# Nanobody edits against small ribosomal subunit protein uS17

The target is small ribosomal subunit protein uS17: MSVRDIGIDVTKPAGTCSDAKCPFHGTLPVRGRVFKGEVISSLAAKSATVRWEFAQFVTKYERYARRNTKVVAYSPSCIGAKKGDIVRVAECRPLSKTKRFVVIEKVTAGEKK

The starting nanobody, numbered sequentially along its chain: QVQLVESGGGLVQTGGSLRLSCAASGRTDSLKLMGWFRQAPGKEREFVSSILWYYGATFYANSVKGRFTISRDNAKNTVYLQMNSLKAEDTAVYYCAADDSYGYLYYIARAYDYWGQGTQVTVSS

Predicted starting complex, target first:
Amino acid sequence: MSVRDIGIDVTKPAGTCSDAKCPFHGTLPVRGRVFKGEVISSLAAKSATVRWEFAQFVTKYERYARRNTKVVAYSPSCIGAKKGDIVRVAECRPLSKTKRFVVIEKVTAGEKK
Amino acid sequence: QVQLVESGGGLVQTGGSLRLSCAASGRTDSLKLMGWFRQAPGKEREFVSSILWYYGATFYANSVKGRFTISRDNAKNTVYLQMNSLKAEDTAVYYCAADDSYGYLYYIARAYDYWGQGTQVTVSS
């Protein structure tokens, strides 16, 4: 089974899956910006809650404030994102009311003890 | 693609100061975050400080806040860590790190793609 080229420079998954919603083994198109975030929950099947931070300029105080974003992403089993992993996610078509992102890469962490 | 080279480490007495430098080279146009981590023997690598490259916002670990200052020189693609009031517990290898992703997790080492080789800082009494 071949892995689709999704048009984004990421490490392709080593595993395989048969899900039509997988951007690599199915047909789900992805595009736009790629965000790096931390998986904070992966309890639901094929889903991961991912968070990241950004700076938002607050005009009233002429300063940047730290903000936090959480999204629910489709989590292909061939990538295997788990709580604590650092992942890349890309925007996709709405897969459900709240699921508009897909995990496209598990970032290799530095060596653990 | 991006290379980081630290300098400025060394031996210093308790209460002293050091300034670390980290020069970035290669494909630096897309860098968004740079920072410093440190690792003492037998311990996990821990966050020290970081700076948002474009916006200039800074972040510090509680253990160094008020003593360390991160700054940048975008023209030279260099960040600096001014370390004042050094303590024995600051002894560690200090690593420069950088990332070019949208979204950031400034305090998580695993979230940074680019790393320097490290520079030793030793604080003796």

All structures and binding effects here are computed predictions, not experimental measurements.

## CDR2 and the middle of CDR3

Q: Binder A57 and F59, in CDR2, make no lasting target contact. What do A57I and F59R do together?

A: The mutant outperforms the start in silico and becomes the best design so far. I57 packs against target Y64, A65 and R66, while R59 forms a salt bridge with target E53 and rests against the like-charged R66. Either edit could contribute.

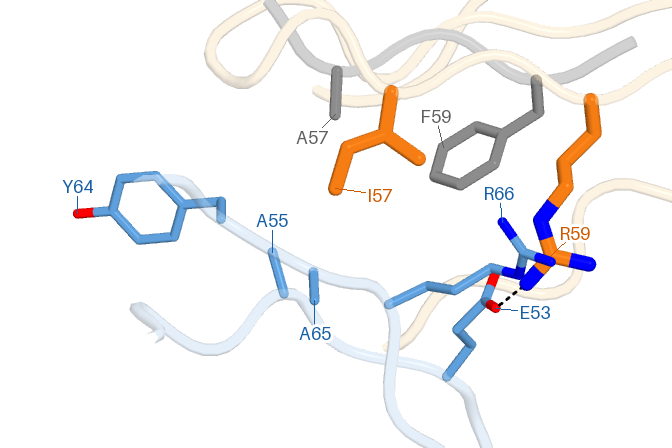
A57I and F59R near target E53, Y64, A65 and R66, with old side chains gray, new ones orange and target residues blue. These views use one predicted model apiece and draw its polar contacts as dashes; the description keeps to bonds found in a majority of the models.

Q: In CDR3, binder Y107 hydrogen-bonds to target R51. What happens with Y107L?

A: Predicted binding is about the same, and Y107 stays. Leucine finds no steady partner, so the hydrogen bond seems dispensable.

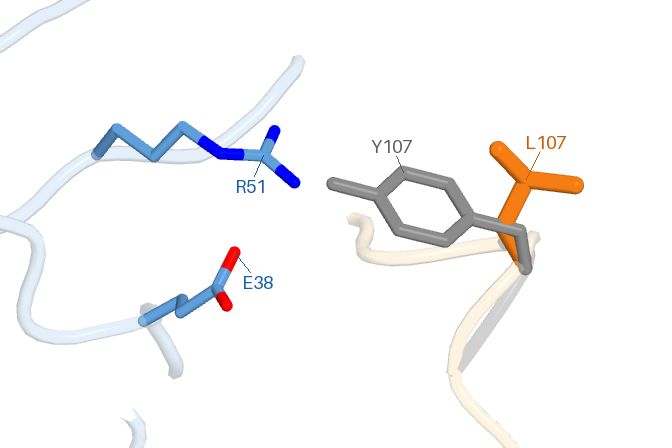
Y107L with target E38 and R51.

Q: Binder Y106 lies against target E53. How does Y106E fare?

A: It is predicted to strengthen binding and is carried forward. E106 forms a salt bridge with target R66, which probably outweighs sitting near the negative target E53. Binder T58 gains a backbone hydrogen bond to R66, while binder I57 and Y107 release target A65 and R51, respectively.

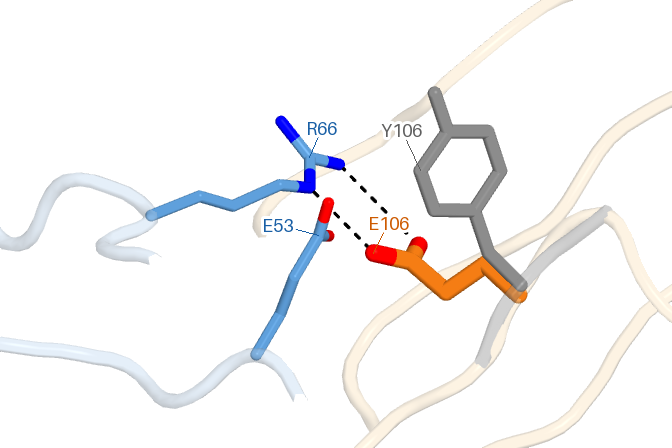
Y106E with target E53 and R66.

## CDR3 along the target's strands

Q: Binder Y102 packs on target R33 and F35, and Y104 on target E53 and F54. Their backbones pair with those of target K36 and E53, respectively. What follows from Y102F with Y104D?

A: The calculation strongly disfavors the pair, which is dropped. No reliable bound arrangement emerges. Aspartate may lose the ring's packing and repel target E53, but the edits cannot be separated.

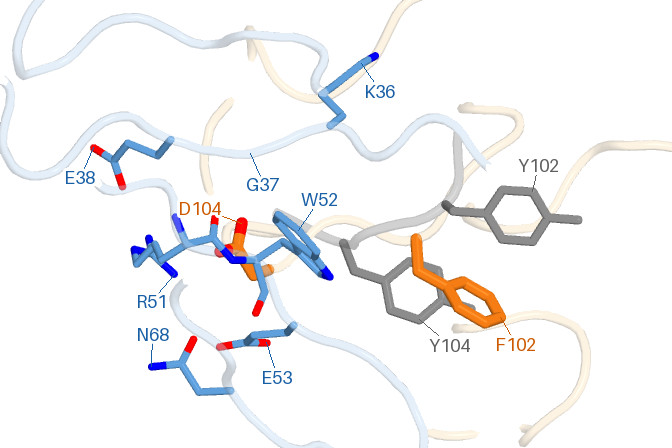
Y102F and Y104D laid onto the earlier design's pose, near target K36, R51, W52 and E53.

Q: Binder L105 sits against target K36, G37, E38 and I86. What about L105M?

A: This mutant is expected to be a weaker binder, so leucine remains. Methionine touches the same residues, leaving the difference unexplained by contacts.

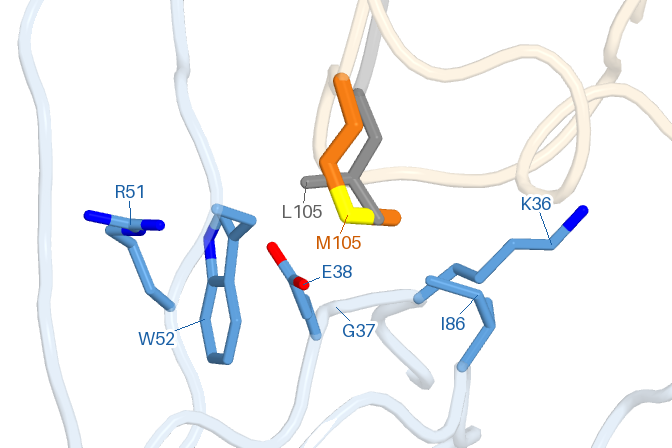
L105M with target K36, G37, E38 and I86.

Q: Binder D99 forms a salt bridge with target K36. What does D99L do?

A: It underperforms in silico and is set aside. Leucine holds no target contact, and other links fade, including binder D113's salt bridge to target R88. The lost charge pairing probably matters, and a new backbone bond from binder Y102 to target V34 does not compensate.

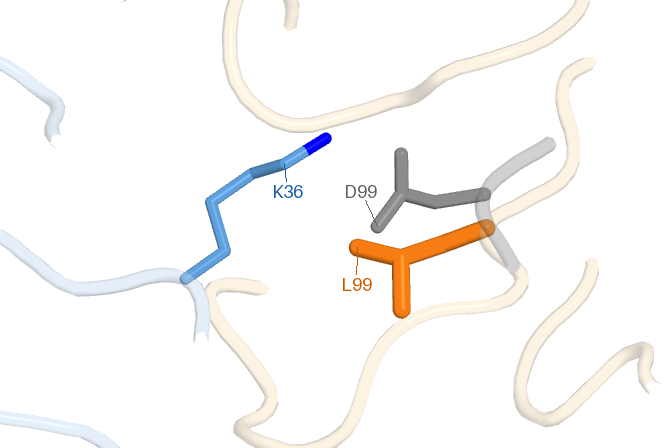
D99L with target K36.

## The CDR2 loop

Q: Binder Y55 packs on target A55 and Y64, and binder I57 on target Y64 and R66. How do Y55F and I57H fare together?

A: They are predicted to weaken binding, and neither is kept. Both new residues touch only target Y64, and binder T58 loses its bond to target R66. A looser CDR2 fit is plausible, though either edit could be responsible.

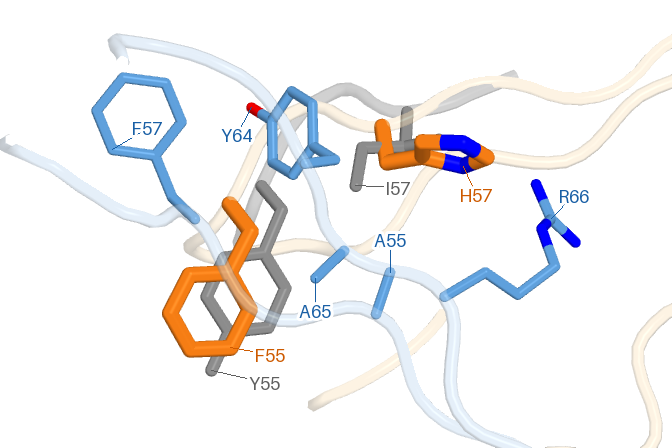
Y55F and I57H with target A55, F57, Y64, A65 and R66.

Q: Binder R59 pairs with target E53 and leans on target R66. What if R59F restores the starting residue?

A: The mutant is expected to be a much weaker binder, so arginine stays. Phenylalanine still packs on R66, but the salt bridge and binder T58's backbone bond disappear. A positive charge here probably complements target E53, and may also offset the binder's own E106.

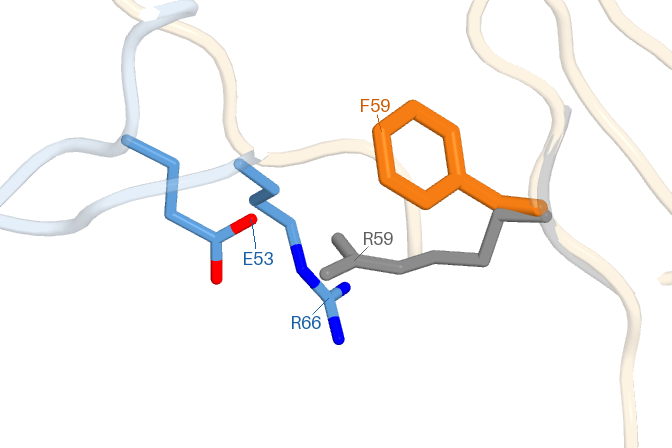
R59F with target E53 and R66.

## CDR3 around target K36

Q: Binder D99 pairs with target K36. How does a compact, branched replacement, D99V, behave?

A: The calculation disfavors it, and D99 is retained. Valine makes no steady contact, and binder L105 slips off target K36 and I86. Like the leucine mutant, this suggests that hydrophobic bulk cannot replace the salt bridge.

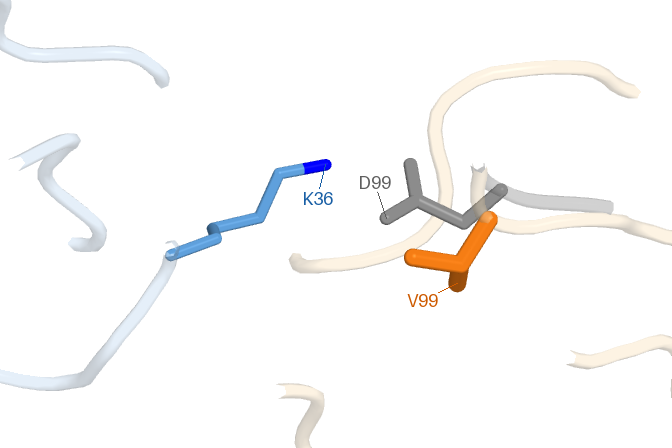
D99V with target K36.

Q: Binder Y102 packs on target R33 and F35 and pairs with the K36 backbone, while binder A111's backbone hydrogen-bonds to K36. What do Y102F and A111W do?

A: The pair underperforms in silico and is not adopted. W111 keeps the hydrogen bond and packs on target K36, G37 and I86. F102 now touches target F35, W52 and F54, giving up R33 and the backbone pairing. The added packing may come at the cost of displacing the loop.

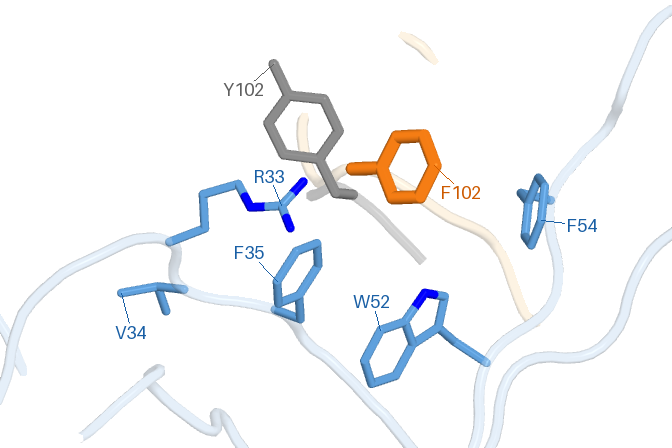
Y102F with target R33, V34, F35, W52 and F54.

## Backbone and side chains in both loops

Q: Binder L52, in CDR2, only grazes target A55. What is the effect of L52P?

A: It is predicted to weaken binding sharply and is discarded. Proline makes no stable contact; binder Y55 leaves target A55, while binder I57 regains target A65. These small shifts hardly explain the drop, but proline may distort the backbone supporting CDR2.

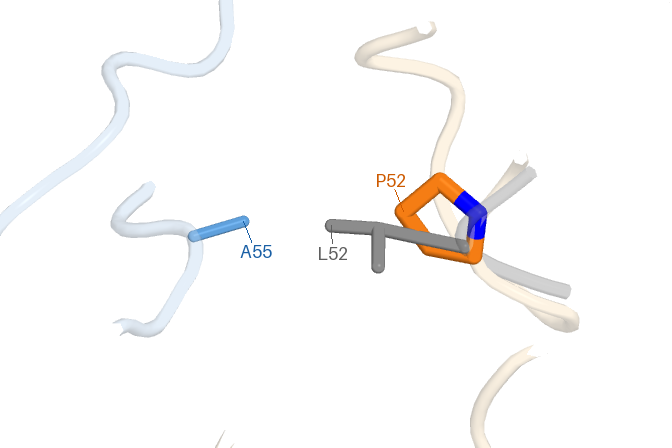
L52P with target A55.

Q: Binder Y104 packs on target E53 and F54 and pairs with the E53 backbone, while binder A111 bonds to target K36. How does Y104R with A111G compare?

A: The mutant is expected to be a weaker binder and goes no further. Both backbone bonds survive, but R104 loses the packing and forms no salt bridge with E53. The missing ring or glycine's flexibility could be the cause.

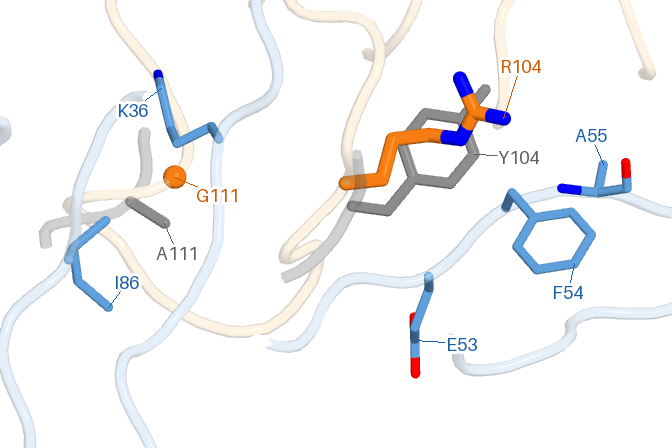
Y104R and A111G with target K36, E53, F54, A55 and I86.

Q: Binder I57 rests on target Y64 and R66. What happens when I57G removes its side chain?

A: The calculation sees little difference, and I57 stays. Glycine hydrogen-bonds to R66 through its backbone. Binder Y104 gains bonds to the backbone of target F54 and A55, while binder Y102 and L105 lose contacts with target K36. These changes may roughly cancel.

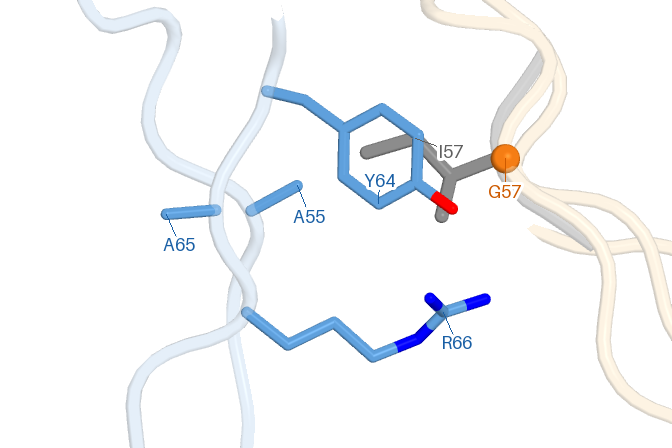
I57G with target A55, Y64, A65 and R66.

Q: Binder I57 packs on target Y64 and R66, and binder E106 forms a salt bridge with R66. What about I57G combined with E106Y?

A: This mutant underperforms the best design so far in silico and is dropped. G57 has no steady contact, and Y106 packs on target E53. Since I57G alone changed little, losing the salt bridge is the likelier cause.

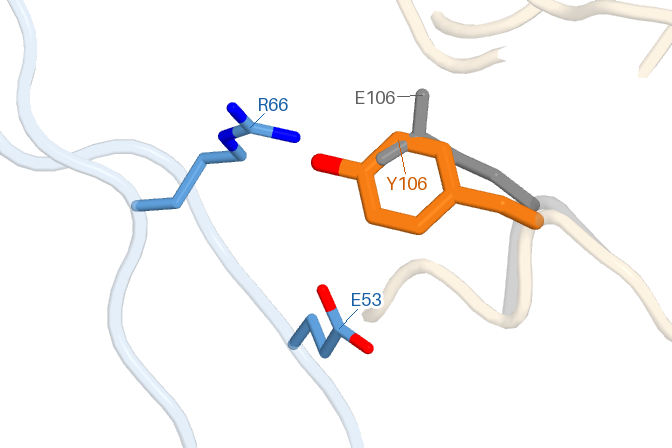
E106Y with target E53 and R66.

Q: Binder Y104 covers target E53 and F54. How does Y104K fare alone?

A: It is disfavored by the calculation, so tyrosine is kept. Lysine preserves the backbone pairing and packing with E53, but loses F54 and gains no salt bridge. Together with the aspartate and arginine mutants, this suggests that a ring suits this spot better than a charge.

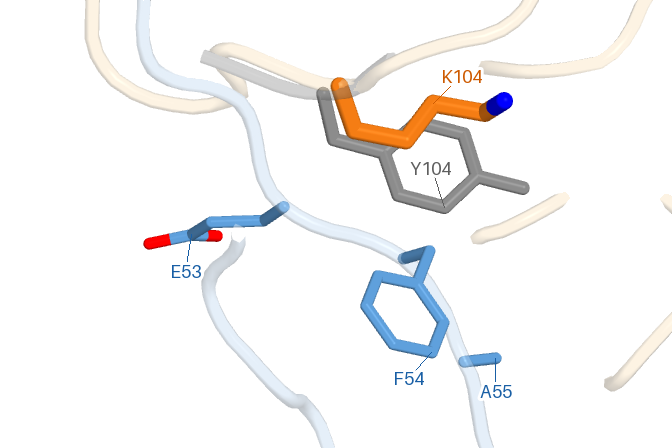
Y104K with target E53, F54 and A55.

Q: Binder I57 touches target Y64 and R66, while binder Y102 packs on target R33 and F35 and pairs with the K36 backbone. What do I57L and Y102R do?

A: They are predicted to strengthen binding, giving a new best design so far. L57 adds packing on target A65 and a backbone hydrogen bond to R66. R102 keeps tyrosine's contacts, presumably packing through its long carbon chain. The closer CDR2 fit may help, but neither edit is tested alone.

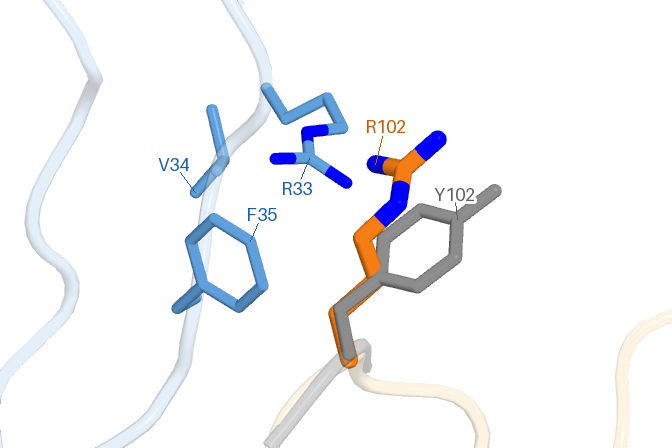
Y102R with target R33, V34 and F35.

## The stem and tip of CDR3

Q: Binder D113 forms salt bridges with target K36 and R88. What does the longer acid of D113E do?

A: Predicted binding is essentially unchanged, and D113 stays. Glutamate pairs only with R88. Target K36 may be adequately served by binder D99.

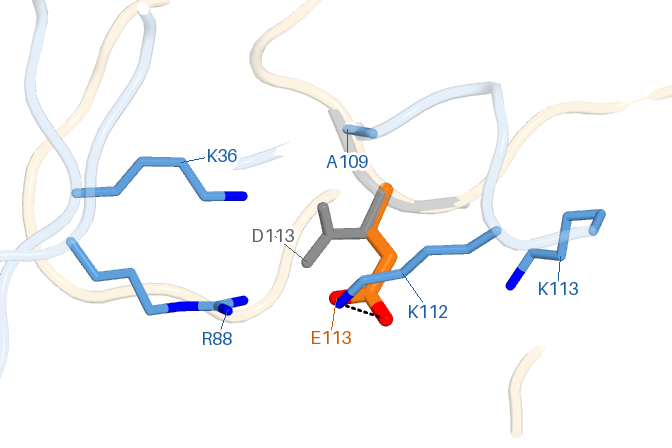
D113E with target K36 and R88.

Q: Binder R102 packs on target R33 and F35 and pairs with the K36 backbone, while binder G103 brushes target F35, K36, W52 and E53. What follows from R102L with G103H?

A: The mutant underperforms badly in silico and is not kept. The calculation finds no dependable placement on the target. Histidine may not fit where glycine lies, although the leucine could also be responsible.

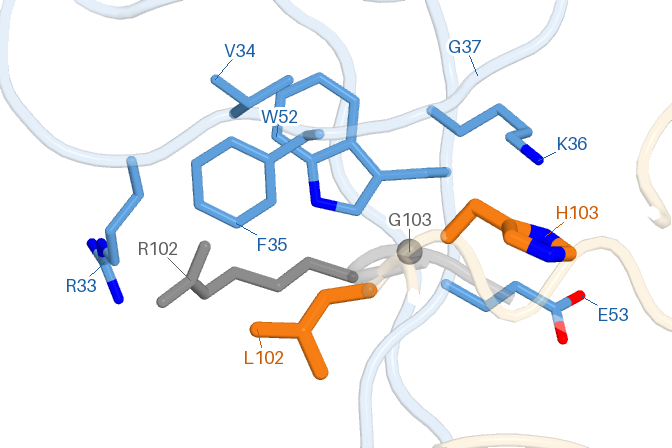
R102L and G103H with target R33, F35, K36, W52 and E53.

## What the target wants

The best design overall carries A57L, F59R, Y102R and Y106E. It has a confidently modelled interface and is expected to be a much stronger binder than the start.

Its sequence: QVQLVESGGGLVQTGGSLRLSCAASGRTDSLKLMGWFRQAPGKEREFVSSILWYYGLTRYANSVKGRFTISRDNAKNTVYLQMNSLKAEDTAVYYCAADDSRGYLEYIARAYDYWGQGTQVTVSS

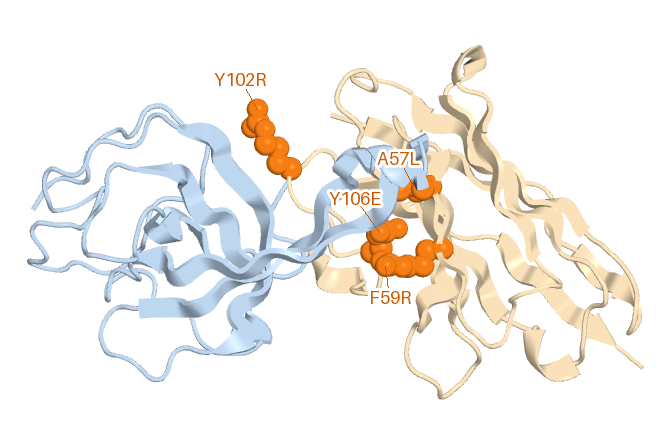
The final complex, with the target pale blue, the binder pale orange and side chains that differ from the start as orange spheres.

The predictions favor complementary charges: binder R59 for target E53, binder E106 for target R66, and binder D99 for target K36. Either acid serves at binder position 113, facing target R88.

They also favor CDR3 pairing its backbone with target K36 and E53 through binder positions 102 and 104. Arginine or tyrosine fits at 102, tyrosine is preferred at 104 against target F54, and leucine at 105 against target I86. In CDR2, the best design places Y55 and L57 against target Y64, although position 57 tolerates glycine. Binder Y107's side chain appears to matter little.

The calculations argue against hydrophobic replacements for binder D99 or R59, tyrosine at 106, methionine at 105, a charge at 104 and proline at 52. More tentatively, since these edits come only in pairs, they favor keeping binder G103 and A111 and avoiding phenylalanine at 102.